The target was a PIN domain-containing protein.

Target sequence: MRLLLDTHIALWWLGDSPELADEIKDLIDTEPAVYLSAATPWEITVKQSVGKLAGPDDLAERVRDCQLTSLAITAGHGVKAGRLPPLHRDPFDRVLVAQAQTEGLTIVTRDKWIPQYDVPVMHA

The starting binder was a nanobody (VHH): QLQLVESGGGLVQAGGSLRLSCTASGSVYRMGWFRQGPGKEREFVAYIRVDTGSTYYADSVKGRFTISRDNAKNTLYLQMNSLKSEDTAVYYCAAKLLGSGRFAVWGKGTRVTVSS

The predicted pose of the binder on its target:
Amino acid sequence: MRLLLDTHIALWWLGDSPELADEIKDLIDTEPAVYLSAATPWEITVKQSVGKLAGPDDLAERVRDCQLTSLAITAGHGVKAGRLPPLHRDPFDRVLVAQAQTEGLTIVTRDKWIPQYDVPVMHA
Amino acid sequence: QLQLVESGGGLVQAGGSLRLSCTASGSVYRMGWFRQGPGKEREFVAYIRVDTGSTYYADSVKGRFTISRDNAKNTLYLQMNSLKSEDTAVYYCAAKLLGSGRFAVWGKGTRVTVSS
């Protein structure tokens, strides 16, 4: 299974948060193909700058360096994200949906809007 | 610096049993076993949560392999029963530290060969 983590899932996994079920943590630790989008460190730094996410100043770097497979954002991902139906307004989540559709990934998320797109979802 | 040393590999007939050991030189958060068969990618086998003792197994080894840990000796074990030729691999001990991401510390591996 080829997984793409959303930002909350990545943060909960890295910090061993009880918010994330042990079965999901075990899967993220053991699956050969687990991706982290470049959108995630971007979302972290944006949210910290506006006071919406607590944590160390280097949180984005810690998530970047946590040995998940990096997934760059391409122009094709950007075009696809912008053309998604207007079901979800969060630009970071729209990029994740576009990337998962393009690259054939399953999004691990708790978001209620992402599953409304034509994309495989693992509910965390 | 954390070090992991495996032992117990060898040649065994199909249907036989073997016990692998891995000694850690320091504190760990998760410990487990991975393996790499001839011409294959490294794959997960089993791990244990050091704090709770909870275990997790790959489907291919469930019911045949048992992971356990001796806290006093800081040693991880893998009891392998009902061995099959597809279990032939180099078995790696691996460890995870809190906040480090995926498994970051690896042993050198111990070879297991299952003959038919």
């Amino acid at each position: 299974m080829r997984l793409l983590l959303d930002t909350h899932i990545a943060l909960w996994w890295l910090g061993d948060s009880p918010e994330l079920a042990d079965e999901i943590k075990d899967l993220i630790d053991t699956e050969p193909a687990v991706y982290l989008s470049a959108a995630t460190p971007w979302e972290i730094t944006v949210k910290q700058s506006v006071g919406k996410l607590a944590g160390p100043d280097d949180l984005a770097e810690r998530v970047r360096d946590c040995q998940l497979t990096s997934l760059a954002i391409t122009a094709g991902h950007g075009v696809k994200a912008g053309r998604l139906p207007p079901l979800h307004r969060d630009p970071f989540d729209r990029v994740l949906v576009a990337q998962a559709q393009t690259e054939g990934l399953t999004i691990v998320t708790r978001d209620k809007w992402i599953p409304q797109y034509d994309v495989p979802v693992m509910h965390a | 610096q954390l070090q992991l040393v495996e032992s117990g590999g060898g040649l065994v007939q199909a249907g036989g049993s073997l016990r692998l050991s891995c000694t850690a030189s320091g504190s760990v958060y998760r410990m487990g076993w991975f393996r790499q068969g001839p011409g294959k990618e490294r794959e997960f086998v089993a791990y244990i949560r050091v704090d709770t003792g909870s275990t997790y197994y790959a489907d291919s080894v469930k019911g045949r392999f048992t992971i356990s840990r001796d806290n006093a000796k800081n040693t991880l074990y893998l009891q392998m029963n009902s061995l099959k030729s597809e279990d032939t691999a180099v078995y790696y001990c691996a460890a995870k530290l809190l906040g480090s991401g995926r498994f970051a510390v690896w042993g050198k591996g111990t070879r297991v060969t299952v003959s038919s």

The site spanned the target's helical Trp13 to Gly15, the adjoining Asp16, a helix bearing Asp26, Asp29 and Thr30, and a loop from Cys66 to Leu68. Numbering is sequential along each chain, with no antibody scheme. All structures, and every judgment of whether an edit strengthened, weakened or preserved binding, were computed rather than measured. Each mutant was built on and compared with the reference, the best design so far, initially the starting nanobody.

## Mutant 1

Predicted affinity following Arg49 to Gln and Phe103 to Leu turned out far lower. Arg49 had formed salt bridges with target Asp22 and Asp26, while Phe103 grazed target Asp29 and Gln67. The mutant gave no reliable pose. Neutral glutamine cannot keep those bridges, but either edit could have been responsible.

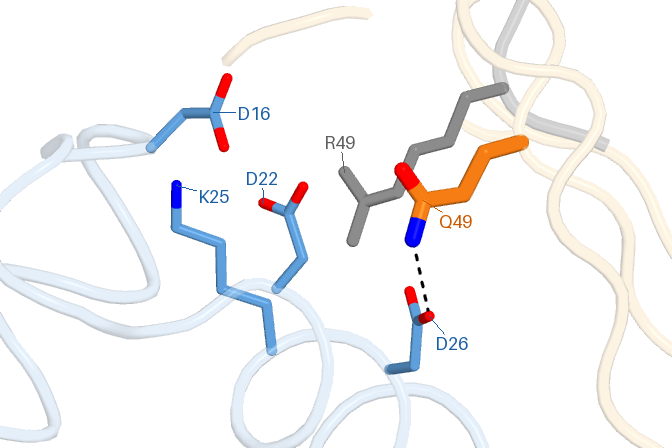
Arg49 to Gln near target Asp16, Asp22 and Asp26, with the old side chain gray, the new one orange and target residues blue. The close-ups each come from a single predicted structure, whose polar contacts are dashed; a bond that most other predictions lack is treated as absent in the text.

## Mutant 2

With Gly101 to Met and Ala104 to Tyr, modelled binding got much worse. Gly101 had lain lightly against target Trp13, Leu14, Asp29 and Cys66, and Ala104 against target Gln67. No dependable complex emerged, perhaps because the binder's loop lacked room for one or both larger side chains.

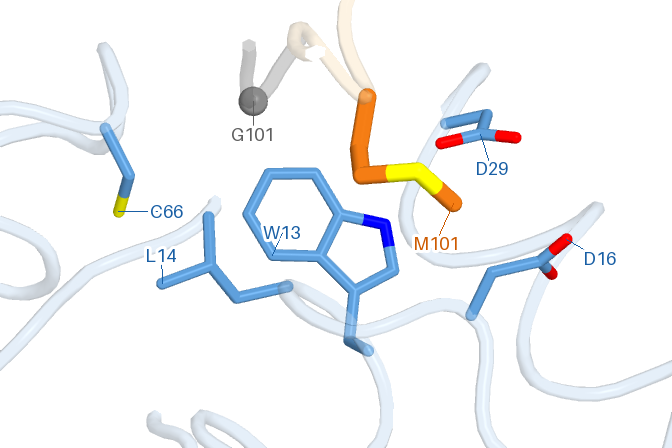
Gly101 to Met near target Trp13, Leu14, Asp29 and Cys66.

## Mutant 3

If Arg102 to Thr and Ala104 to Leu were made, binding would be expected to suffer severely. Arg102 had rested against target Trp13, Gln67 and Leu68, hydrogen-bonded to the backbone of target Ile28 and Glu31, and paired its own backbone with target Cys66. The mutant could not be placed reliably. Threonine probably lacked arginine's reach, although its effect was not separated from the leucine's.

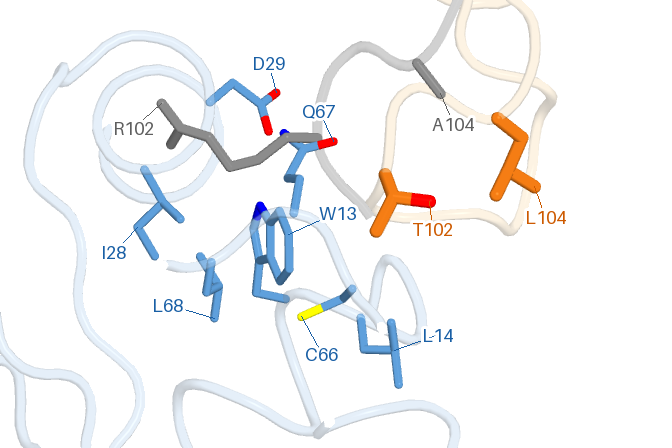
Arg102 to Thr and Ala104 to Leu near target Trp13, Ile28, Gln67 and Leu68.

## Mutant 4

As a result of Gly99 to Phe and Phe103 to Ser, much predicted affinity was lost. Gly99 had only brushed target Leu14, and Phe103 target Asp29 and Gln67. Such faint contacts did not explain why the pose became uncertain.

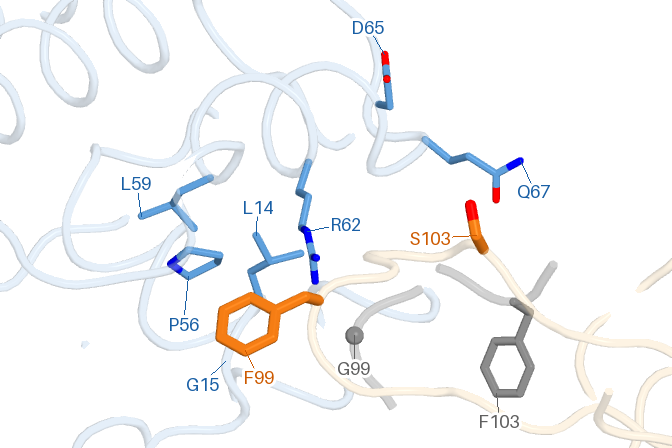
Gly99 to Phe and Phe103 to Ser near target Leu14, Gly15 and Gln67.

## Mutant 5

Tyr29 to His with Lys96 to Val was a large loss for computed binding. Binder Tyr29 had leaned on and hydrogen-bonded to target Asp16, and Lys96 had formed a salt bridge with target Asp29. No trustworthy pose remained. Valine's lack of charge, histidine's shorter reach or both may have mattered.

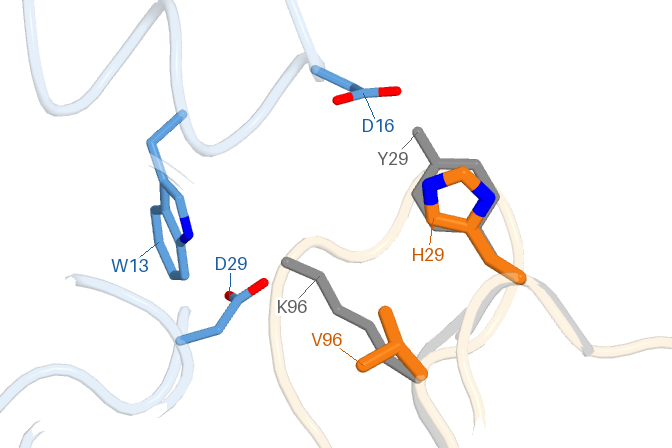
Tyr29 to His and Lys96 to Val, overlaid on the reference pose, near target Trp13, Asp16 and Asp29.

## Mutant 6

The Tyr56 to Met mutant's predicted affinity stayed about level with the reference. Tyrosine had covered target Asp26 and Thr30, whereas methionine reached only Asp26, suggesting that this position's contact with Thr30 was dispensable. The edit was not kept.

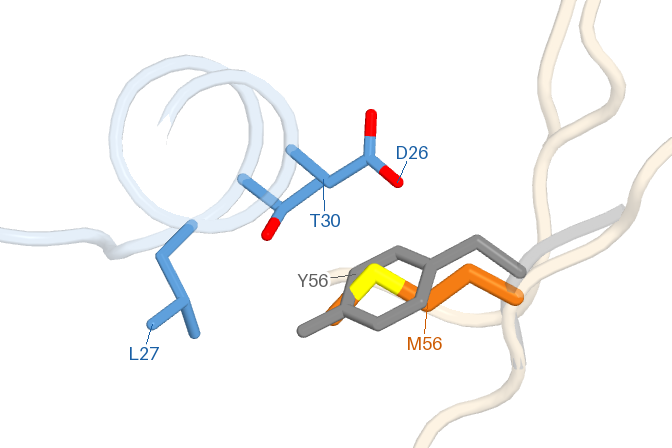
Tyr56 to Met near target Asp26, Leu27 and Thr30.

## Mutant 7

Computed affinity following Phe103 to Ser turned out far lower. The ring had only skimmed target Asp29 and Gln67, yet without it no convincing complex formed. It may have supported the shape of the binder's own loop. This edit could have sufficed for the loss in mutant 4, leaving the effect of Gly99 to Phe unknown.

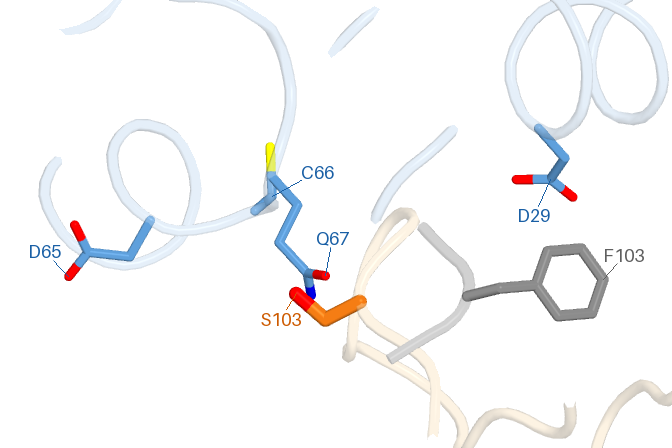
Phe103 to Ser, overlaid on the reference pose, near target Asp29 and Gln67.

## Mutant 8

When it came to Arg49 to Ser and Arg102 to Lys, modelled binding got much worse. Arg49 had paired with target Asp22 and Asp26, and Arg102 with the backbone of target Ile28 and Glu31. The new pose was unresolved. Serine removed a charge, while lysine kept one but lacked arginine's flat, hydrogen-bonding guanidinium group. Either could have been costly.

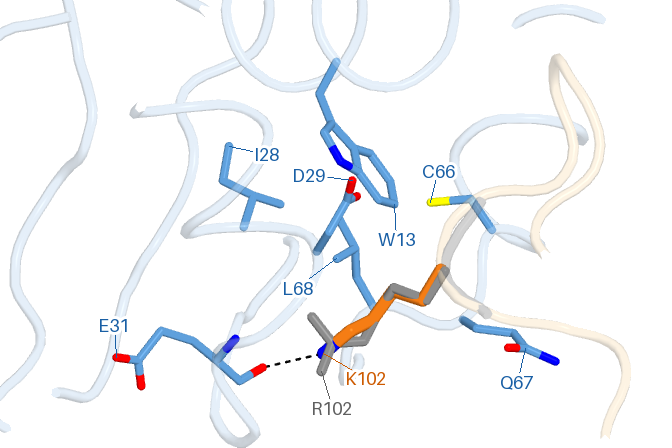
Arg102 to Lys near target Trp13, Ile28, Glu31 and Cys66.

## Mutant 9

If Tyr47 to Asn and Gly101 to Trp were made, binding would be badly compromised, according to the prediction. Tyr47 had hydrogen-bonded to target Asp26 and lain against it and Thr30, while Gly101 sat beside target Trp13 and Leu14. No reliable pose was found. Crowding at position 101 would fit mutant 2 as well, but neither mutant isolated it.

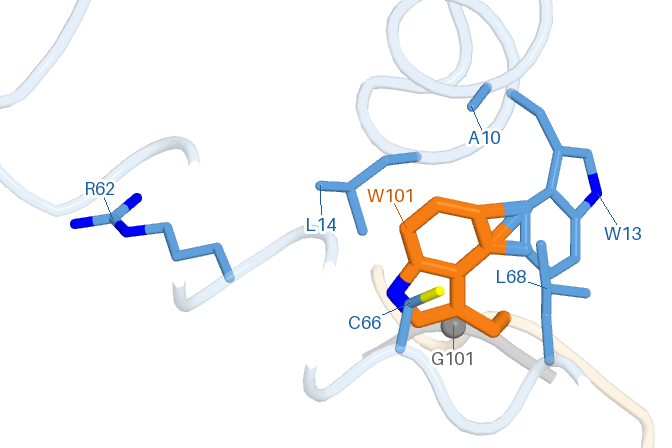
Gly101 to Trp near target Trp13, Leu14 and Cys66.

## Mutant 10

As a result of Tyr56 to Thr, predicted affinity was essentially neither gained nor lost. Packing against target Asp26 and Thr30 gave way to a hydrogen bond with Asp26, and binder Tyr47 gained one with target Asp29. These may have offset the lost packing, or the ring may have contributed little, as methionine had suggested. The starting design remained the reference.

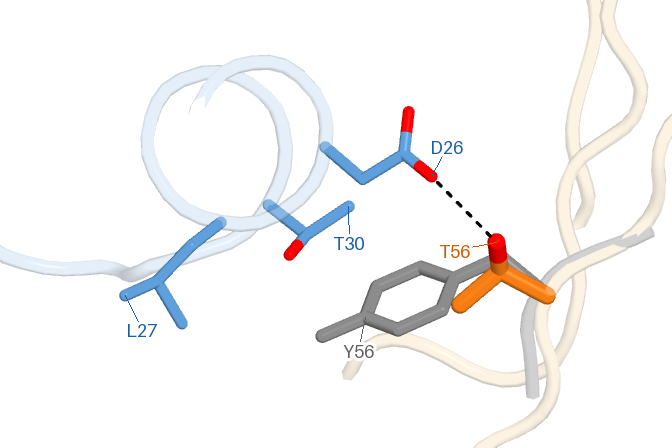
Tyr56 to Thr near target Asp26, Leu27 and Thr30.

## Mutant 11

Tyr47 to Ala was a gain for computed binding. Alanine gave up tyrosine's contacts with target Asp26 and Thr30 and made no lasting ones of its own. Meanwhile binder Arg30 switched its salt bridge from target Asp16 to Asp26, and binder Arg49 gained one with Asp16. Removing the ring may have let these charges pair more favorably. This mutant became the reference.

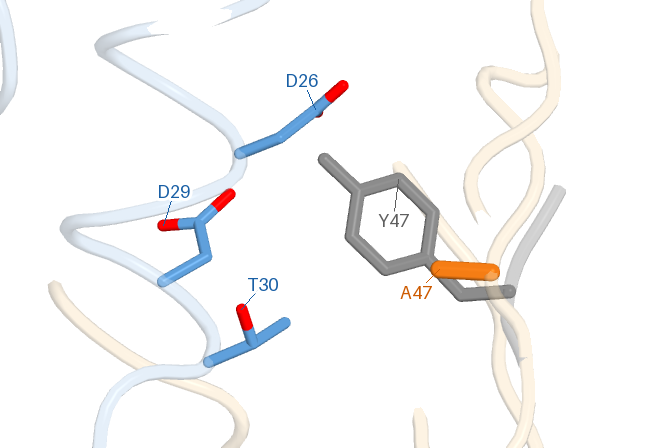
Tyr47 to Ala near target Asp26, Asp29 and Thr30.

## Mutant 12

With Ser100 to Thr and Arg102 to Glu, the mutant's predicted affinity sank far below the reference. Ser100 had made a backbone hydrogen bond to target Gln67, and Arg102 in the new reference also lay against target Asp29. The pose became unreliable. Glutamate would plausibly be repelled there, though the threonine could also have contributed.

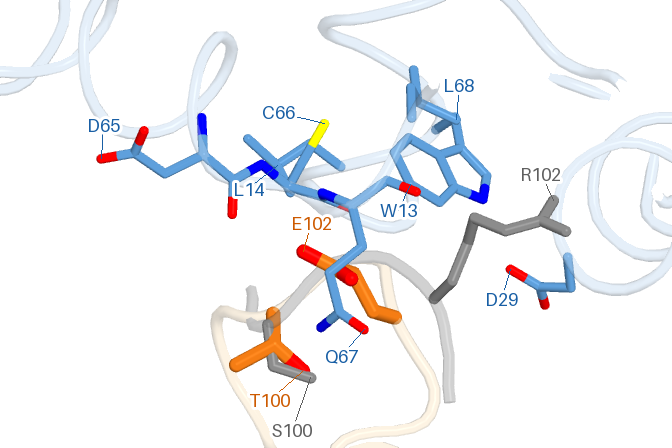
Ser100 to Thr and Arg102 to Glu, overlaid on the reference pose, near target Trp13, Asp29 and Gln67.

## Mutant 13

Modelled affinity following Phe103 to Ser, now alongside Ala47, turned out far lower. Phe103 had made only glancing contact with target Asp29, Thr30 and Gln67, but its replacement again left no credible pose. The repeat supported a structural role within the binder.

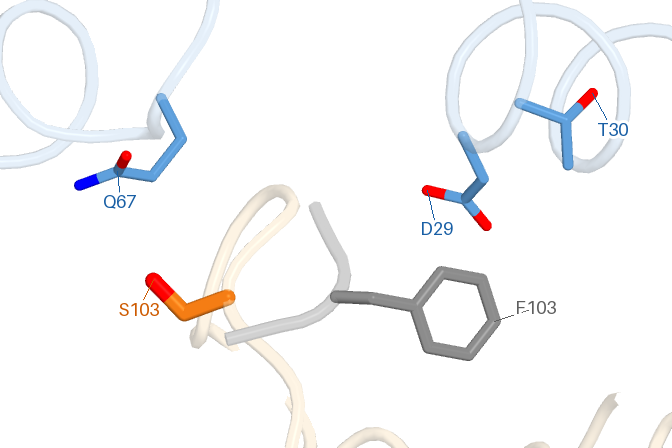
Phe103 to Ser near target Asp29, Thr30 and Gln67.

## Mutant 14

With Arg102 to Ala and Ala104 to His, predicted binding got much worse. Arg102 had spanned target Trp13, Ile28 and Leu68, while Ala104 scarcely met target Gln67. The binder's placement became uncertain. Losing arginine's long side chain was a plausible cause, but histidine's added bulk could not be excluded.

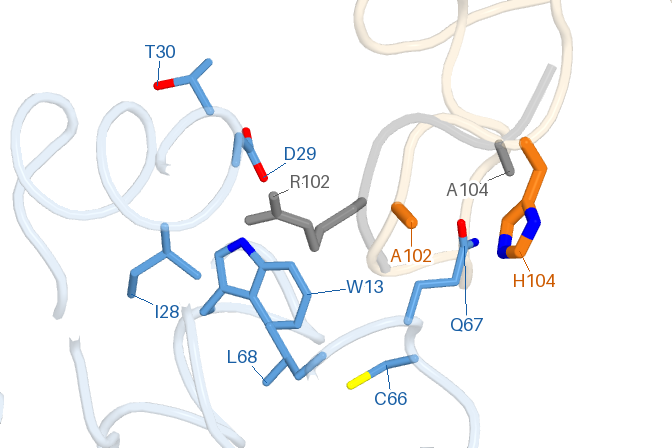
Arg102 to Ala and Ala104 to His, overlaid on the reference pose, near target Trp13, Ile28 and Gln67.

## Mutant 15

If Arg30 to Tyr were made, binding would be expected to weaken sharply. Binder Arg30 had formed salt bridges with target Asp26 and Asp29, and the mutant yielded no dependable pose. A bulky, neutral ring probably could not replace a positive charge between these carboxylates.

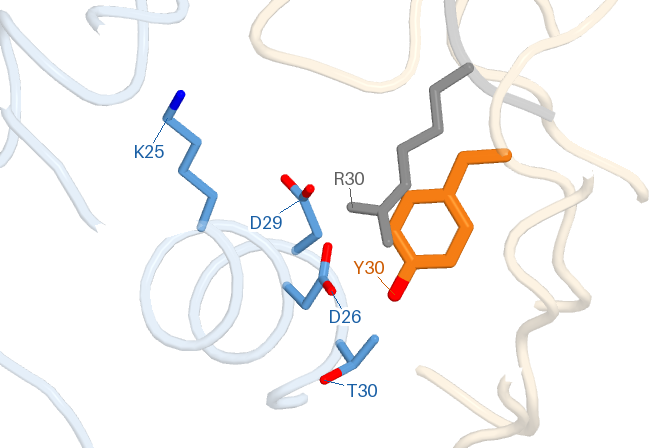
Arg30 to Tyr near target Lys25, Asp26, Asp29 and Thr30.

## Mutant 16

As a result of Tyr56 to Asn and Lys96 to Asn, much computed affinity was lost. Tyr56 had rested on target Asp26 and Thr30, and Lys96 had paired with target Asp29. No clear pose emerged. The earlier tolerance at position 56 pointed toward the lost lysine charge, although neither asparagine was tested alone.

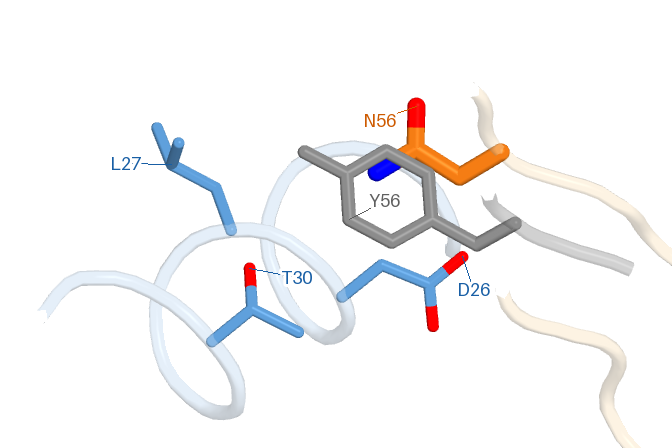
Tyr56 to Asn near target Asp26, Leu27 and Thr30.

## Mutant 17

Tyr29 to Leu with Arg30 to Lys was a large gain for predicted binding. Leu29 still lay against target Asp16, without tyrosine's hydrogen bond, and Lys30 kept the salt bridges with target Asp26 and Asp29. Binder Arg102 gained a backbone hydrogen bond to target Gln67, while binder Arg49 lost its bridge to target Asp26 and approached the like-charged target Lys25. These mixed changes did not fully explain the gain. Smaller side chains may have improved the fit while preserving the charge, but neither edit could be credited alone. Both were kept.

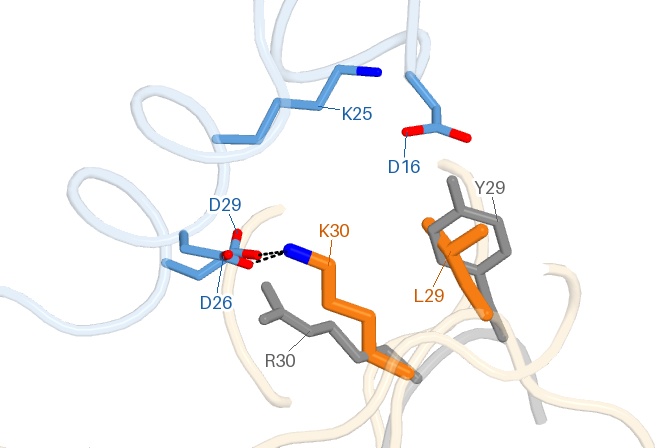
Tyr29 to Leu and Arg30 to Lys near target Asp16, Lys25, Asp26 and Asp29.

## Overall result

Mutant 17 was the best design, carrying Tyr29 to Leu, Arg30 to Lys and Tyr47 to Ala. It ranked far above the start in predicted binding, with a confidently modelled interface.

Final sequence: QLQLVESGGGLVQAGGSLRLSCTASGSVLKMGWFRQGPGKEREFVAAIRVDTGSTYYADSVKGRFTISRDNAKNTLYLQMNSLKSEDTAVYYCAAKLLGSGRFAVWGKGTRVTVSS

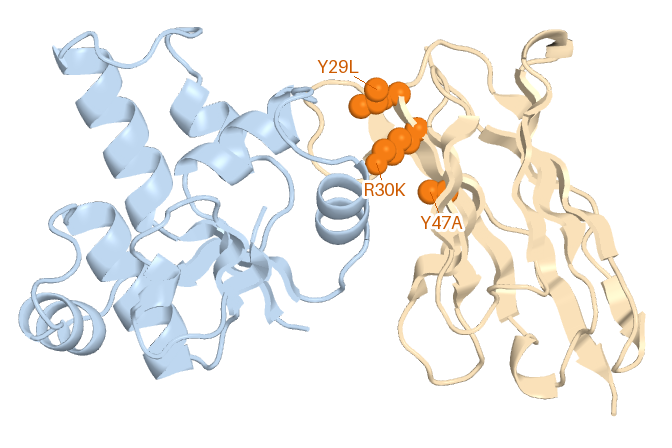
The final complex, with the target pale blue, the binder pale orange and side chains that differ from the start as orange spheres.

The predictions favored positive side chains facing the target's aspartates: binder Lys30 at Asp26 and Asp29, Lys96 at Asp29, and Arg49 at Asp16. They also favored keeping Arg102, whose length and hydrogen bonding linked target Trp13, the Ile28 and Glu31 backbone, and the Cys66 to Leu68 loop. Evidence for binder positions 49, 96 and 102 came only from contacts and paired edits.

Around those charges, the models preferred a binder with a small alanine at 47, leucine at 29 alongside Lys30, and phenylalanine at 103 despite its slight contact. Position 56 accepted tyrosine, methionine or threonine. The predictions argued against removing or reversing the positive charges, replacing Phe103 with serine and, less certainly, adding bulk at binder Gly99, Gly101 or Ala104.